# Design review: an antibody Fv against a RelE/ParE family toxin

The target was a bacterial RelE/ParE family toxin from a type II toxin-antitoxin system, or possibly one domain of it. The site was a largely helical face with an adjoining strand edge.

Target sequence: MRLTWSALAIADRLAMFDFIEQENPAAAVRIDTKIELGIRQLLQFPESGRTGRVTGTRELVISGTPYIAAYAVLPDRIRVLRILHGAQIWPHAL

Starting Fv: VH: QVQLVQSGAEVKKPGASVKVSCKASGYTNTNYLIHWVRQAPGQGLEWMGYILPEIGMTKYNEKFKGKATMTSDTSASTAYMELSSLRSDDTAVYYCARAEPQKSSRFAYWGQGTTVTVSS VL: DIVMTQSPSTLSASVGDRVTITCKASQSISYHLAWYQQKPGKAPKLLISDASTLQSGVPSRFSGSGSGTEFTLTISSLQPDDFATYFCQQGYVLPLTFGQGTKLEIK

Predicted structure:
């Protein structure tokens, strides 16, 4: 099973890092590391996220962060669709 | 296999601009960052910034902000870097590089380099 | 910016020797370190990622170790193809930074 990232998920992750780094570079690295580790565990436990708000997706709350990964489980891969702050208005399409 | 093919060597006069291209090829449908790295003659490597070509999102090393402009053309699978107001100390080899899909900060794939020479 | 300092700057060695190149970061970068090999006129080639993970197609005589601020690249039995310049690179925070390089020469 492979891990793939949509362009929007990559952009979300990069924007989050840039935002946090402006105030606290060490916190940016800690949060990004927790996101990477949480996402990597989906390769072993694809169902560990909840059924997502958008049909055909799942949502993983990233432990120790305010962020949620929206993702899809496909036959041969996990596709990360978005990395969103839990307080954000959820997009209609991912 | 992923390949990055860059445009050819350029010789420019001070004050001119140059635009270097980096065309990605290979059978991949994953999104990726294209990074730009320079190497002045006899010097080490300097990271200049990245672009996410599909959406045009960029991040610049502050040292090169205002000097370098990164753009992309997704229909041509090509990233560009333009250097403006060239000076003799802009003489270098300029590389494009691509990180592995999960590891955006290390470079598994490199273009062959584009030599830019700035001389009177 | 995180400063990456390599030692030695130049290393003379013979085929068959065991060589070690050191890279020191000005602050902790955890395991976020890569090693590259560069031959004259060529682009850098990734050898080691995440301090110790050997890249596909890289000979097993190459190994990396370390974490935090100190890292090493080891070539267990030097081959003629290994004479090149080696760079470390931190991937911990932006801007990404490289060591100044270590030139490995034939003795």
């Amino acid at each position: 099973m492979r891990l793939t990232w949509s362009a929007l998920a990559i952009a979300d992750r990069l924007a989050m890092f840039d935002f946090i780094e402006q105030e606290n570079p060490a916190a940016a690295v800690r949060i990004d590391t927790k996101i990477e580790l949480g996402i990597r565990q989906l390769l072993q436990f694809p169902e560990s996220g909840r059924t997502g708000r958008v049909t055909g997706t799942r949502e993983l709350v990233i432990s120790g962060t305010p962020y949620i990964a929206a993702y899809a489980v496909l036959p041969d891969r996990i596709r990360v669709l978005r990395i969103l702050h839990g307080a954000q208005i959820w997009p209609h399409a991912l | 296999q992923v390949q990055l093919v860059q445009s050819g060597a350029e010789v420019k006069k001070p004050g001119a601009s140059v635009k270097v291209s980096c065309k990605a090829s290979g059978y991949t449908n994953t999104n990726y960052l294209i990074h730009w790295v320079r190497q002045a003659p006899g010097q080490g490597l300097e990271w200049m910034g990245y672009i996410l070509p599909e959406i045009g999102m960029t991040k610049y090393n502050e040292k090169f902000k205002g000097k370098a402009t990164m753009t992309s053309d997704t229909s041509a699978s090509t990233a560009y870097m333009e250097l403006s107001s060239l000076r003799s100390d802009d003489t270098a080899v300029y590389y494009c590089a691509r990180a592995e899909p999960q590891k955006s900060s290390r470079f598994a794939y490199w273009g062959q380099g584009t030599t830019v020479t700035v001389s009177s | 910016d995180i400063v990456m300092t390599q030692s030695p700057s130049t290393l003379s060695a013979s085929v068959g020797d065991r060589v070690t190149i050191t890279c020191k970061a000005s602050q902790s970068i955890s395991y976020h370190l890569a090693w590259y090999q560069q031959k004259p006129g060529k682009a850098p080639k990734l050898l080691i990622s995440d301090a110790s993970t050997l890249q596909s197609g890289v000979p097993s005589r190459f190994s990396g170790s370390g974490s935090g601020t100190e890292f090493t690249l080891t070539i267990s039995s030097l081959q003629p193809d290994d004479f090149a310049t080696y760079f470390c690179q931190q991937g911990y925070v932006l801007p990404l930074t490289f060591g100044q390089g270590t030139k490995l020469e034939i003795k």

Numbering is sequential along each chain. Binder residues are marked VH or VL, and unmarked residues belong to the target. Initially, VH covered a hydrophobic patch formed by Ala7, Ile10, Ala11 and Leu14, VH Lys59 formed a salt bridge with Asp18, and VL Tyr92 rested against Val29.

All structures and outcomes were computed predictions, not measurements. Each round edited the baseline, the best design up to that point, and was compared with it.

## 1. VH position 31

VH p.Asn31Leu sharply lowered predicted affinity and was dropped. The asparagine had rested against Ala7. The model could not place the edited Fv reliably, so no new contacts were available to explain the loss.

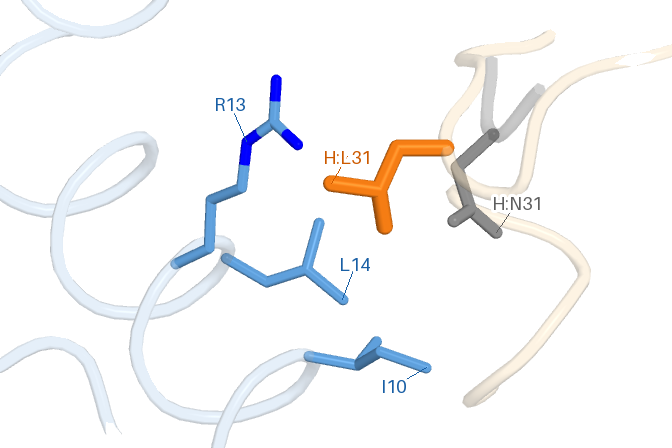
VH p.Asn31Leu, with the old binder overlaid on the new pose, the old side chain gray, the new one orange, and target Ile10, Arg13 and Leu14 blue. Here and below, any dashes link polar atoms that lie close in one sampled model; some don't hold up in repeat predictions, and the text doesn't count them.

## 2. VH position 105

VH p.Ser105Arg gave a better predicted binder and became the baseline. The CDR-H3 serine had made no consistent contact, whereas arginine lay against Phe17 and formed a salt bridge with Glu21. Its long stem and charged tip probably suited this pairing of aromatic and acidic residues.

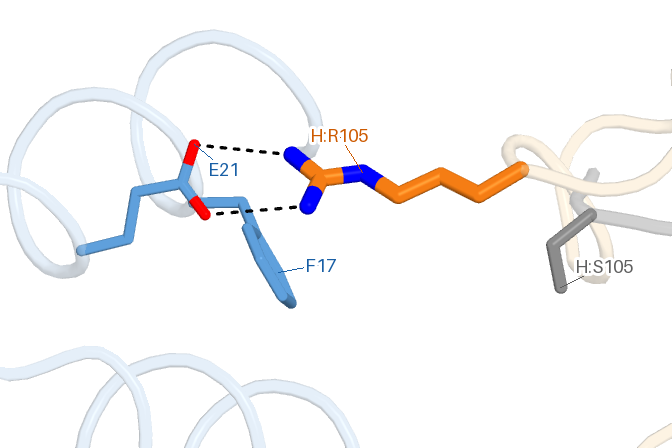
VH p.Ser105Arg with target Phe17 and Glu21.

## 3. VH position 31

VH p.Asn31Met left predicted affinity about level and was not kept. Methionine gave up a hydrogen bond to the Trp5 backbone, retained contact with Ile10 and added Ala7. Hydrophobicity alone therefore could not explain the leucine result in round 1.

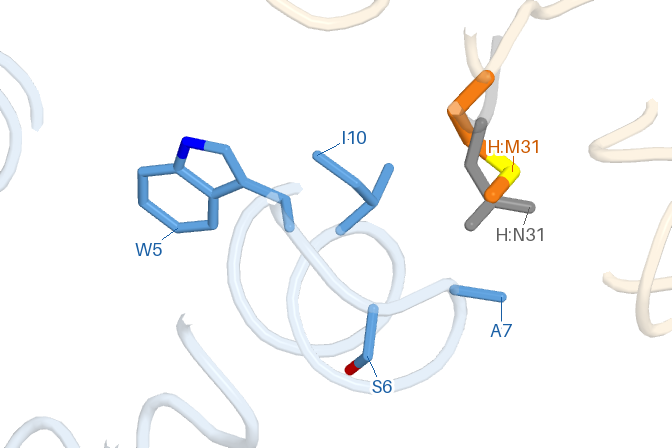
VH p.Asn31Met with target Trp5, Ser6, Ala7 and Ile10.

## 4. VL position 32

With VL p.His32Arg, the Fv was about as likely to bind, by the model, and the baseline stood. Both side chains met Val29 from CDR-L1. An added contact between VL Val93 and Glu21 brought no evident benefit.

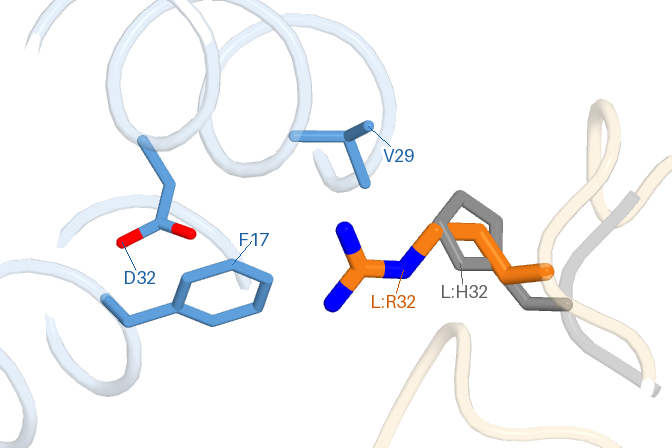
VL p.His32Arg with target Phe17, Val29 and Asp32.

## 5. VH position 29

VH p.Asn29Asp raised predicted affinity and was carried forward. Asparagine had lacked a stable partner, but aspartate formed a salt bridge with Arg2. VH Thr30 gained contact with Thr4, and both its hydrogen bond to the Trp5 backbone and one from the VH Asn31 backbone appeared. The charge pair may have aligned CDR-H1 with the strand, outweighing the lost VH Arg105 salt bridge and VH Met57 contact with Leu14.

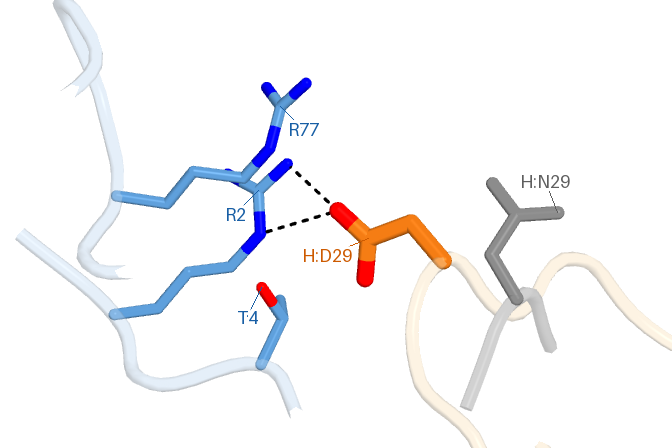
VH p.Asn29Asp with target Arg2, Thr4 and Arg77.

## 6. VH position 52

VH p.Leu52Phe made little difference to predicted affinity, so leucine stayed. Both residues covered Ala7, Ile10 and Ala11 from CDR-H2. Gains elsewhere, including a VH Tyr50 hydrogen bond to Asp18, may have offset the loss of the Arg2 salt bridge and the VH Thr30 contacts.

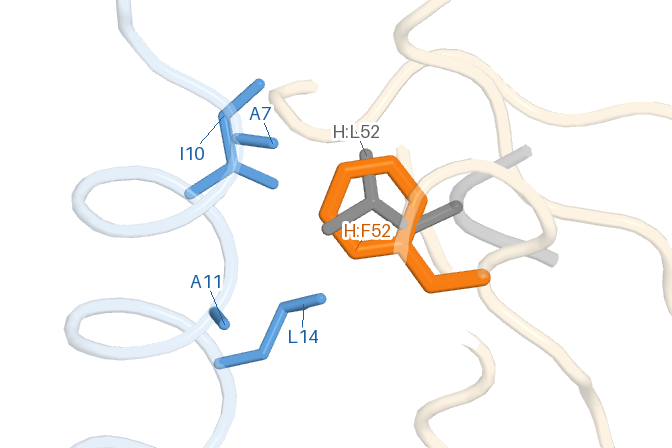
VH p.Leu52Phe with target Ala7, Ile10, Ala11 and Leu14.

## 7. VH position 52

VH p.Leu52Thr produced a poorer predicted binder and was set aside. Where leucine had covered Ala7, Ile10 and Ala11, threonine only grazed Ile10 and Leu14. The shorter, beta-branched side chain probably filled the hydrophobic patch less well.

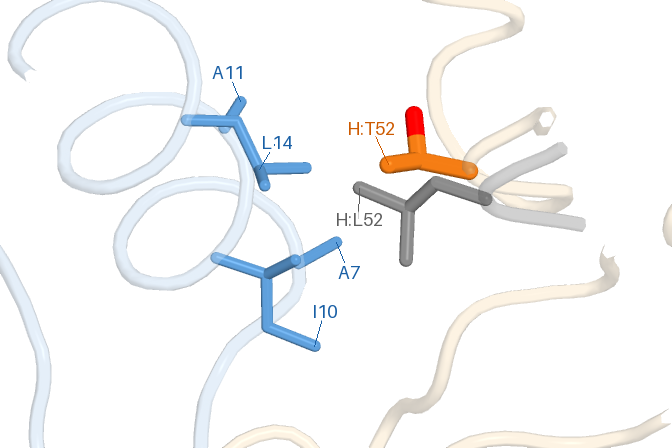
VH p.Leu52Thr with target Ala7, Ile10, Ala11 and Leu14.

## 8. VH position 103

After VH p.Lys103His, predicted affinity held steady, and lysine was retained. Lysine had paired with Glu36 but sat near the like-charged Arg40. Histidine still touched Glu36 and hydrogen-bonded to Arg40, so relief of repulsion may have balanced the lost salt bridge.

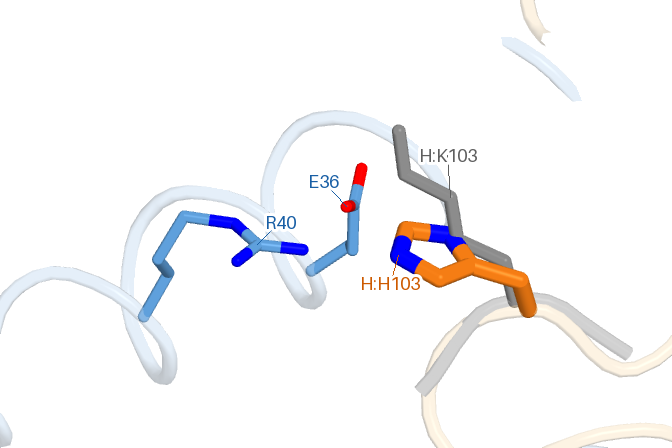
VH p.Lys103His with target Glu36 and Arg40.

## 9. VH position 54

VH p.Glu54Tyr yielded a comparable predicted binder and was not adopted. Glutamate had leaned on Ala7, which tyrosine merely brushed, suggesting that close packing from this position mattered little.

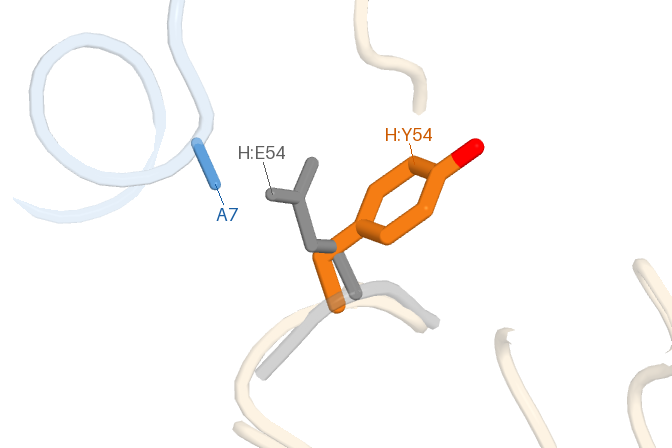
VH p.Glu54Tyr with target Ala7.

## 10. VH position 32

VH p.Tyr32Met made the Fv less likely to bind, by the model, and was discarded. Tyrosine had only skimmed Ile10, and methionine made no lasting contact. However, VH Thr30 and VH Asn31 each lost a hydrogen bond to Trp5, and VH Leu33 left Ile10. The ring may have supported the shape of CDR-H1.

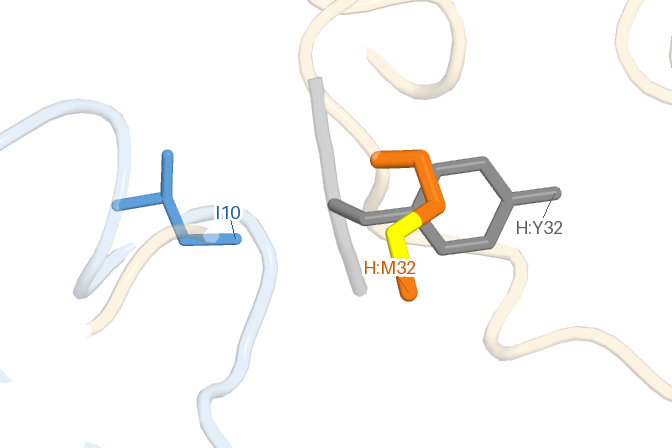
VH p.Tyr32Met with target Ile10.

## 11. VH positions 55 and 57

With VH p.Ile55Leu and VH p.Met57Ile together, predicted affinity rose, and both entered the baseline. VH Ile55 had scarcely reached Ala7 and Ala11, while leucine settled against Ala7 and Leu8. VH position 57 contacted Ala11 before and after. A closer hydrophobic fit was a plausible cause, but neither edit was tested alone.

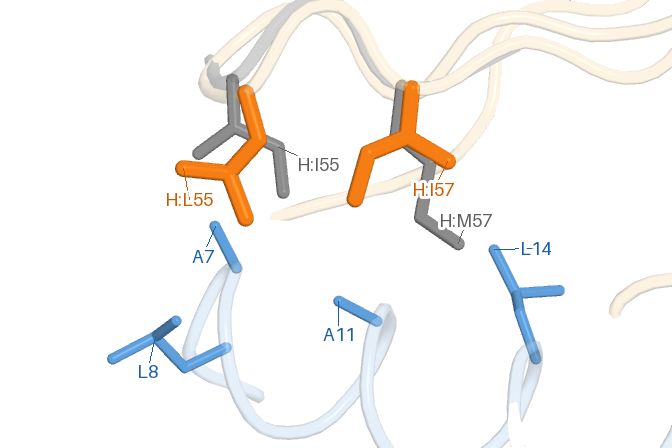
VH p.Ile55Leu and VH p.Met57Ile with target Ala7, Leu8, Ala11 and Leu14.

## 12. VH position 52

VH p.Leu52Val gave a much poorer predicted binder and was rejected. Valine kept Ile10 but lost Ala11, as did VH Ile57. Like threonine, it was short and beta-branched, suggesting that the position needed reach as well as hydrophobicity.

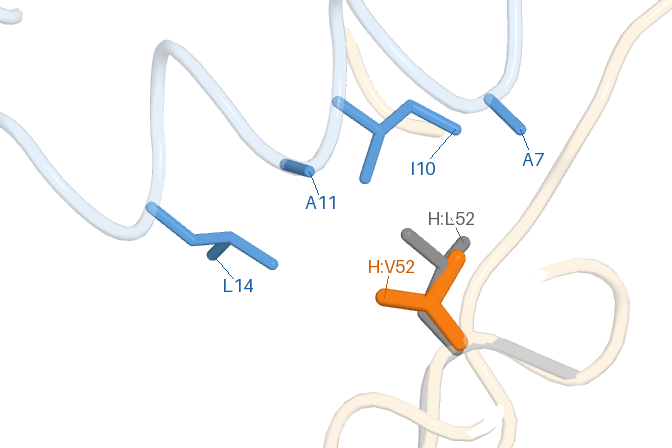
VH p.Leu52Val with target Ala7, Ile10, Ala11 and Leu14.

## 13. VH position 55

VH p.Leu55Ala reduced predicted affinity, so leucine remained. The contacts with Ala7 and Leu8 disappeared while the others were unchanged, which supported a direct contribution from the leucine side chain.

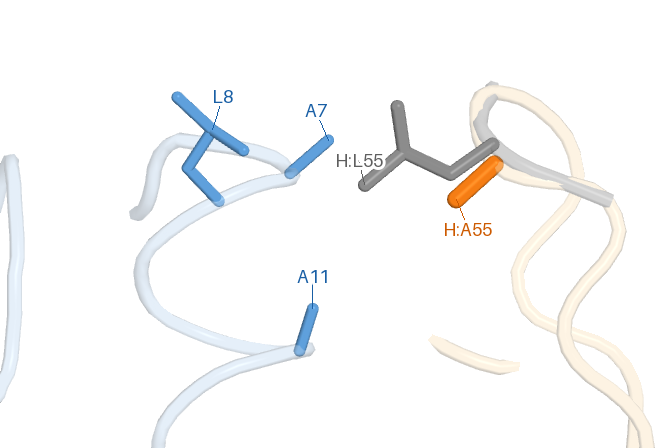
VH p.Leu55Ala with target Ala7, Leu8 and Ala11.

## 14. VH positions 29 and 52

Combining VH p.Asp29Ala and VH p.Leu52Glu made binding far less likely, by the model, and neither was kept. No dependable pose emerged. One edit removed the charge paired with Arg2, and the other put a charge where leucine had met Ile10 and Ala11. Either or both could have been responsible.

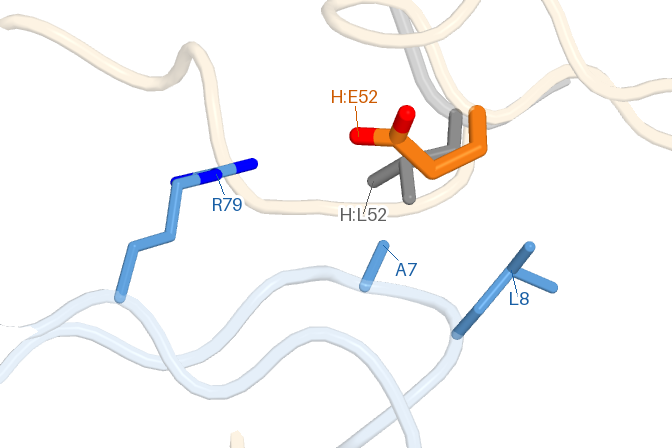
VH p.Leu52Glu, with the old binder overlaid on the new pose, beside target Ala7, Leu8 and Arg79.

## 15. VH position 50

Following VH p.Tyr50Ile, predicted affinity fell, and the baseline stood. Tyrosine had pressed against Leu14, but isoleucine found no regular partner, and VH Leu33 also lost Leu14. The longer aromatic side chain probably helped enclose that residue.

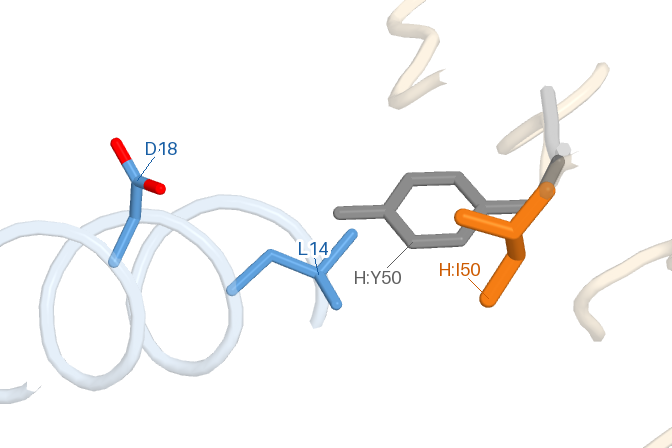
VH p.Tyr50Ile with target Leu14 and Asp18.

## 16. VH position 30

The VH p.Thr30Leu variant was a poorer predicted binder and went no further. Threonine had contacted Thr4 and hydrogen-bonded to the Trp5 backbone, whereas leucine only brushed Arg2 and Thr4. The backbone pairing of VH Asn31 with Trp5 also vanished. A small polar residue appeared better suited to the strand edge.

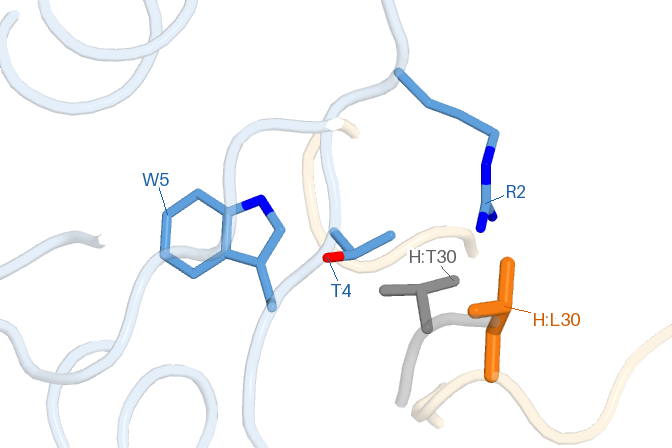
VH p.Thr30Leu with target Arg2, Thr4 and Trp5.

## 17. VH position 29

VH p.Asp29Phe caused a steep fall in predicted affinity and was dropped. Phenylalanine offered no stable contact in place of the Arg2 salt bridge, and the neighboring strand contacts gained in round 5 were lost. Since round 6 had tolerated losing the bridge, wider disturbance of CDR-H1 probably contributed.

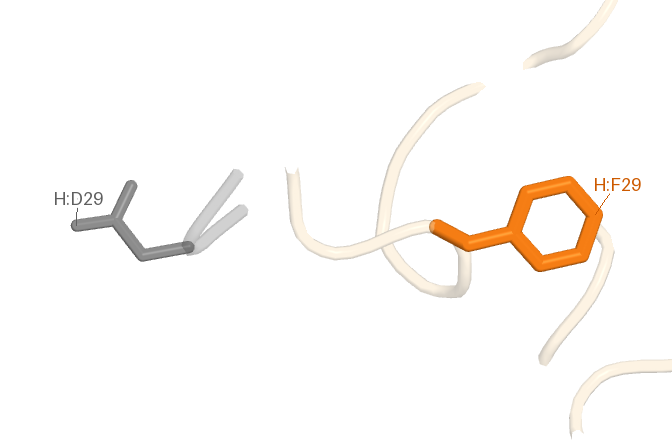
VH p.Asp29Phe, with the old binder overlaid on the new pose and no target residue near enough to draw.

## 18. VH position 104

VH p.Ser104Leu made the Fv more likely to bind, by the model, and was kept. Serine had lacked a consistent contact, while leucine lay against Arg13, probably along its aliphatic stem. The VH Arg105 salt bridge with Glu21 also returned, and VL Tyr92 gained contact with Pro25, so some benefit may have been indirect.

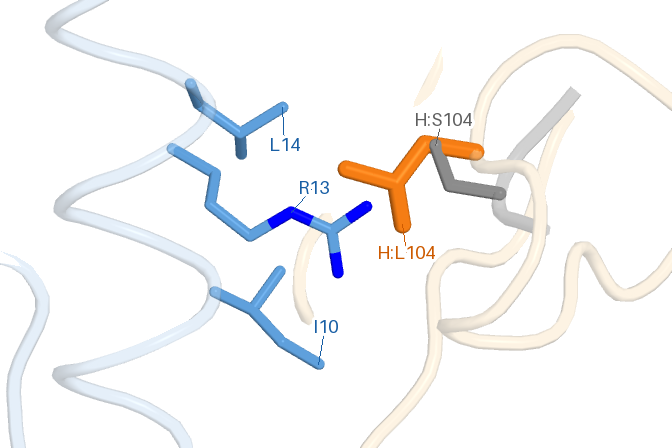
VH p.Ser104Leu with target Ile10, Arg13 and Leu14.

## Final design and target preferences

The round 18 design was the best overall and a far better predicted binder than the start, with a confidently modelled interface. It carried p.Asn29Asp, p.Ile55Leu, p.Met57Ile, p.Ser104Leu and p.Ser105Arg, all in VH.

Final Fv: VH: QVQLVQSGAEVKKPGASVKVSCKASGYTDTNYLIHWVRQAPGQGLEWMGYILPELGITKYNEKFKGKATMTSDTSASTAYMELSSLRSDDTAVYYCARAEPQKLRRFAYWGQGTTVTVSS VL: DIVMTQSPSTLSASVGDRVTITCKASQSISYHLAWYQQKPGKAPKLLISDASTLQSGVPSRFSGSGSGTEFTLTISSLQPDDFATYFCQQGYVLPLTFGQGTKLEIK

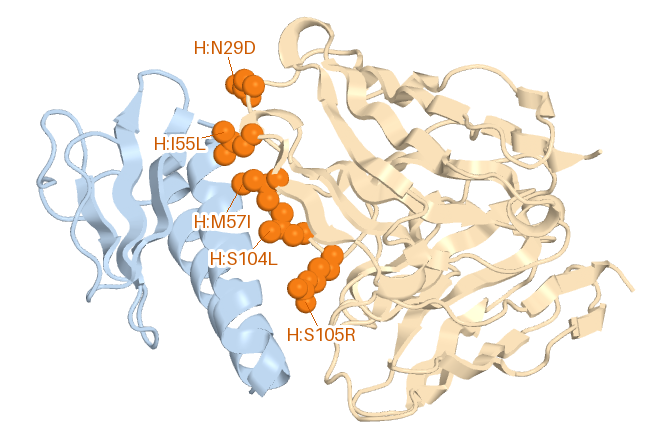
The final complex, with the target pale blue, the binder pale orange and side chains that differ from the start as orange spheres.

At the strand edge, the predictions favored a polar CDR-H1: aspartate at VH 29 facing Arg2, with VH Thr30 and VH Asn31 hydrogen-bonding to the Trp5 backbone, perhaps supported by VH Tyr32. Over the hydrophobic patch from Ala7 to Leu14, they favored side chains with reach: tyrosine at VH 50, leucine or phenylalanine at VH 52, and leucine at VH 55 alongside VH Ile57. In CDR-H3, they favored leucine at VH 104 against Arg13 and arginine at VH 105 against Phe17 and Glu21.

The edits tried at VH 54, VH 103 and VL 32 offered no predicted advantage, and the contacts from VH Lys59 and CDR-L3 were never directly tested. The predictions argued against bulky hydrophobic residues at VH 29 and 30, leucine at VH 31 (although methionine was tolerated), removing the rings at VH 32 and 50, and shortening VH 52 or 55.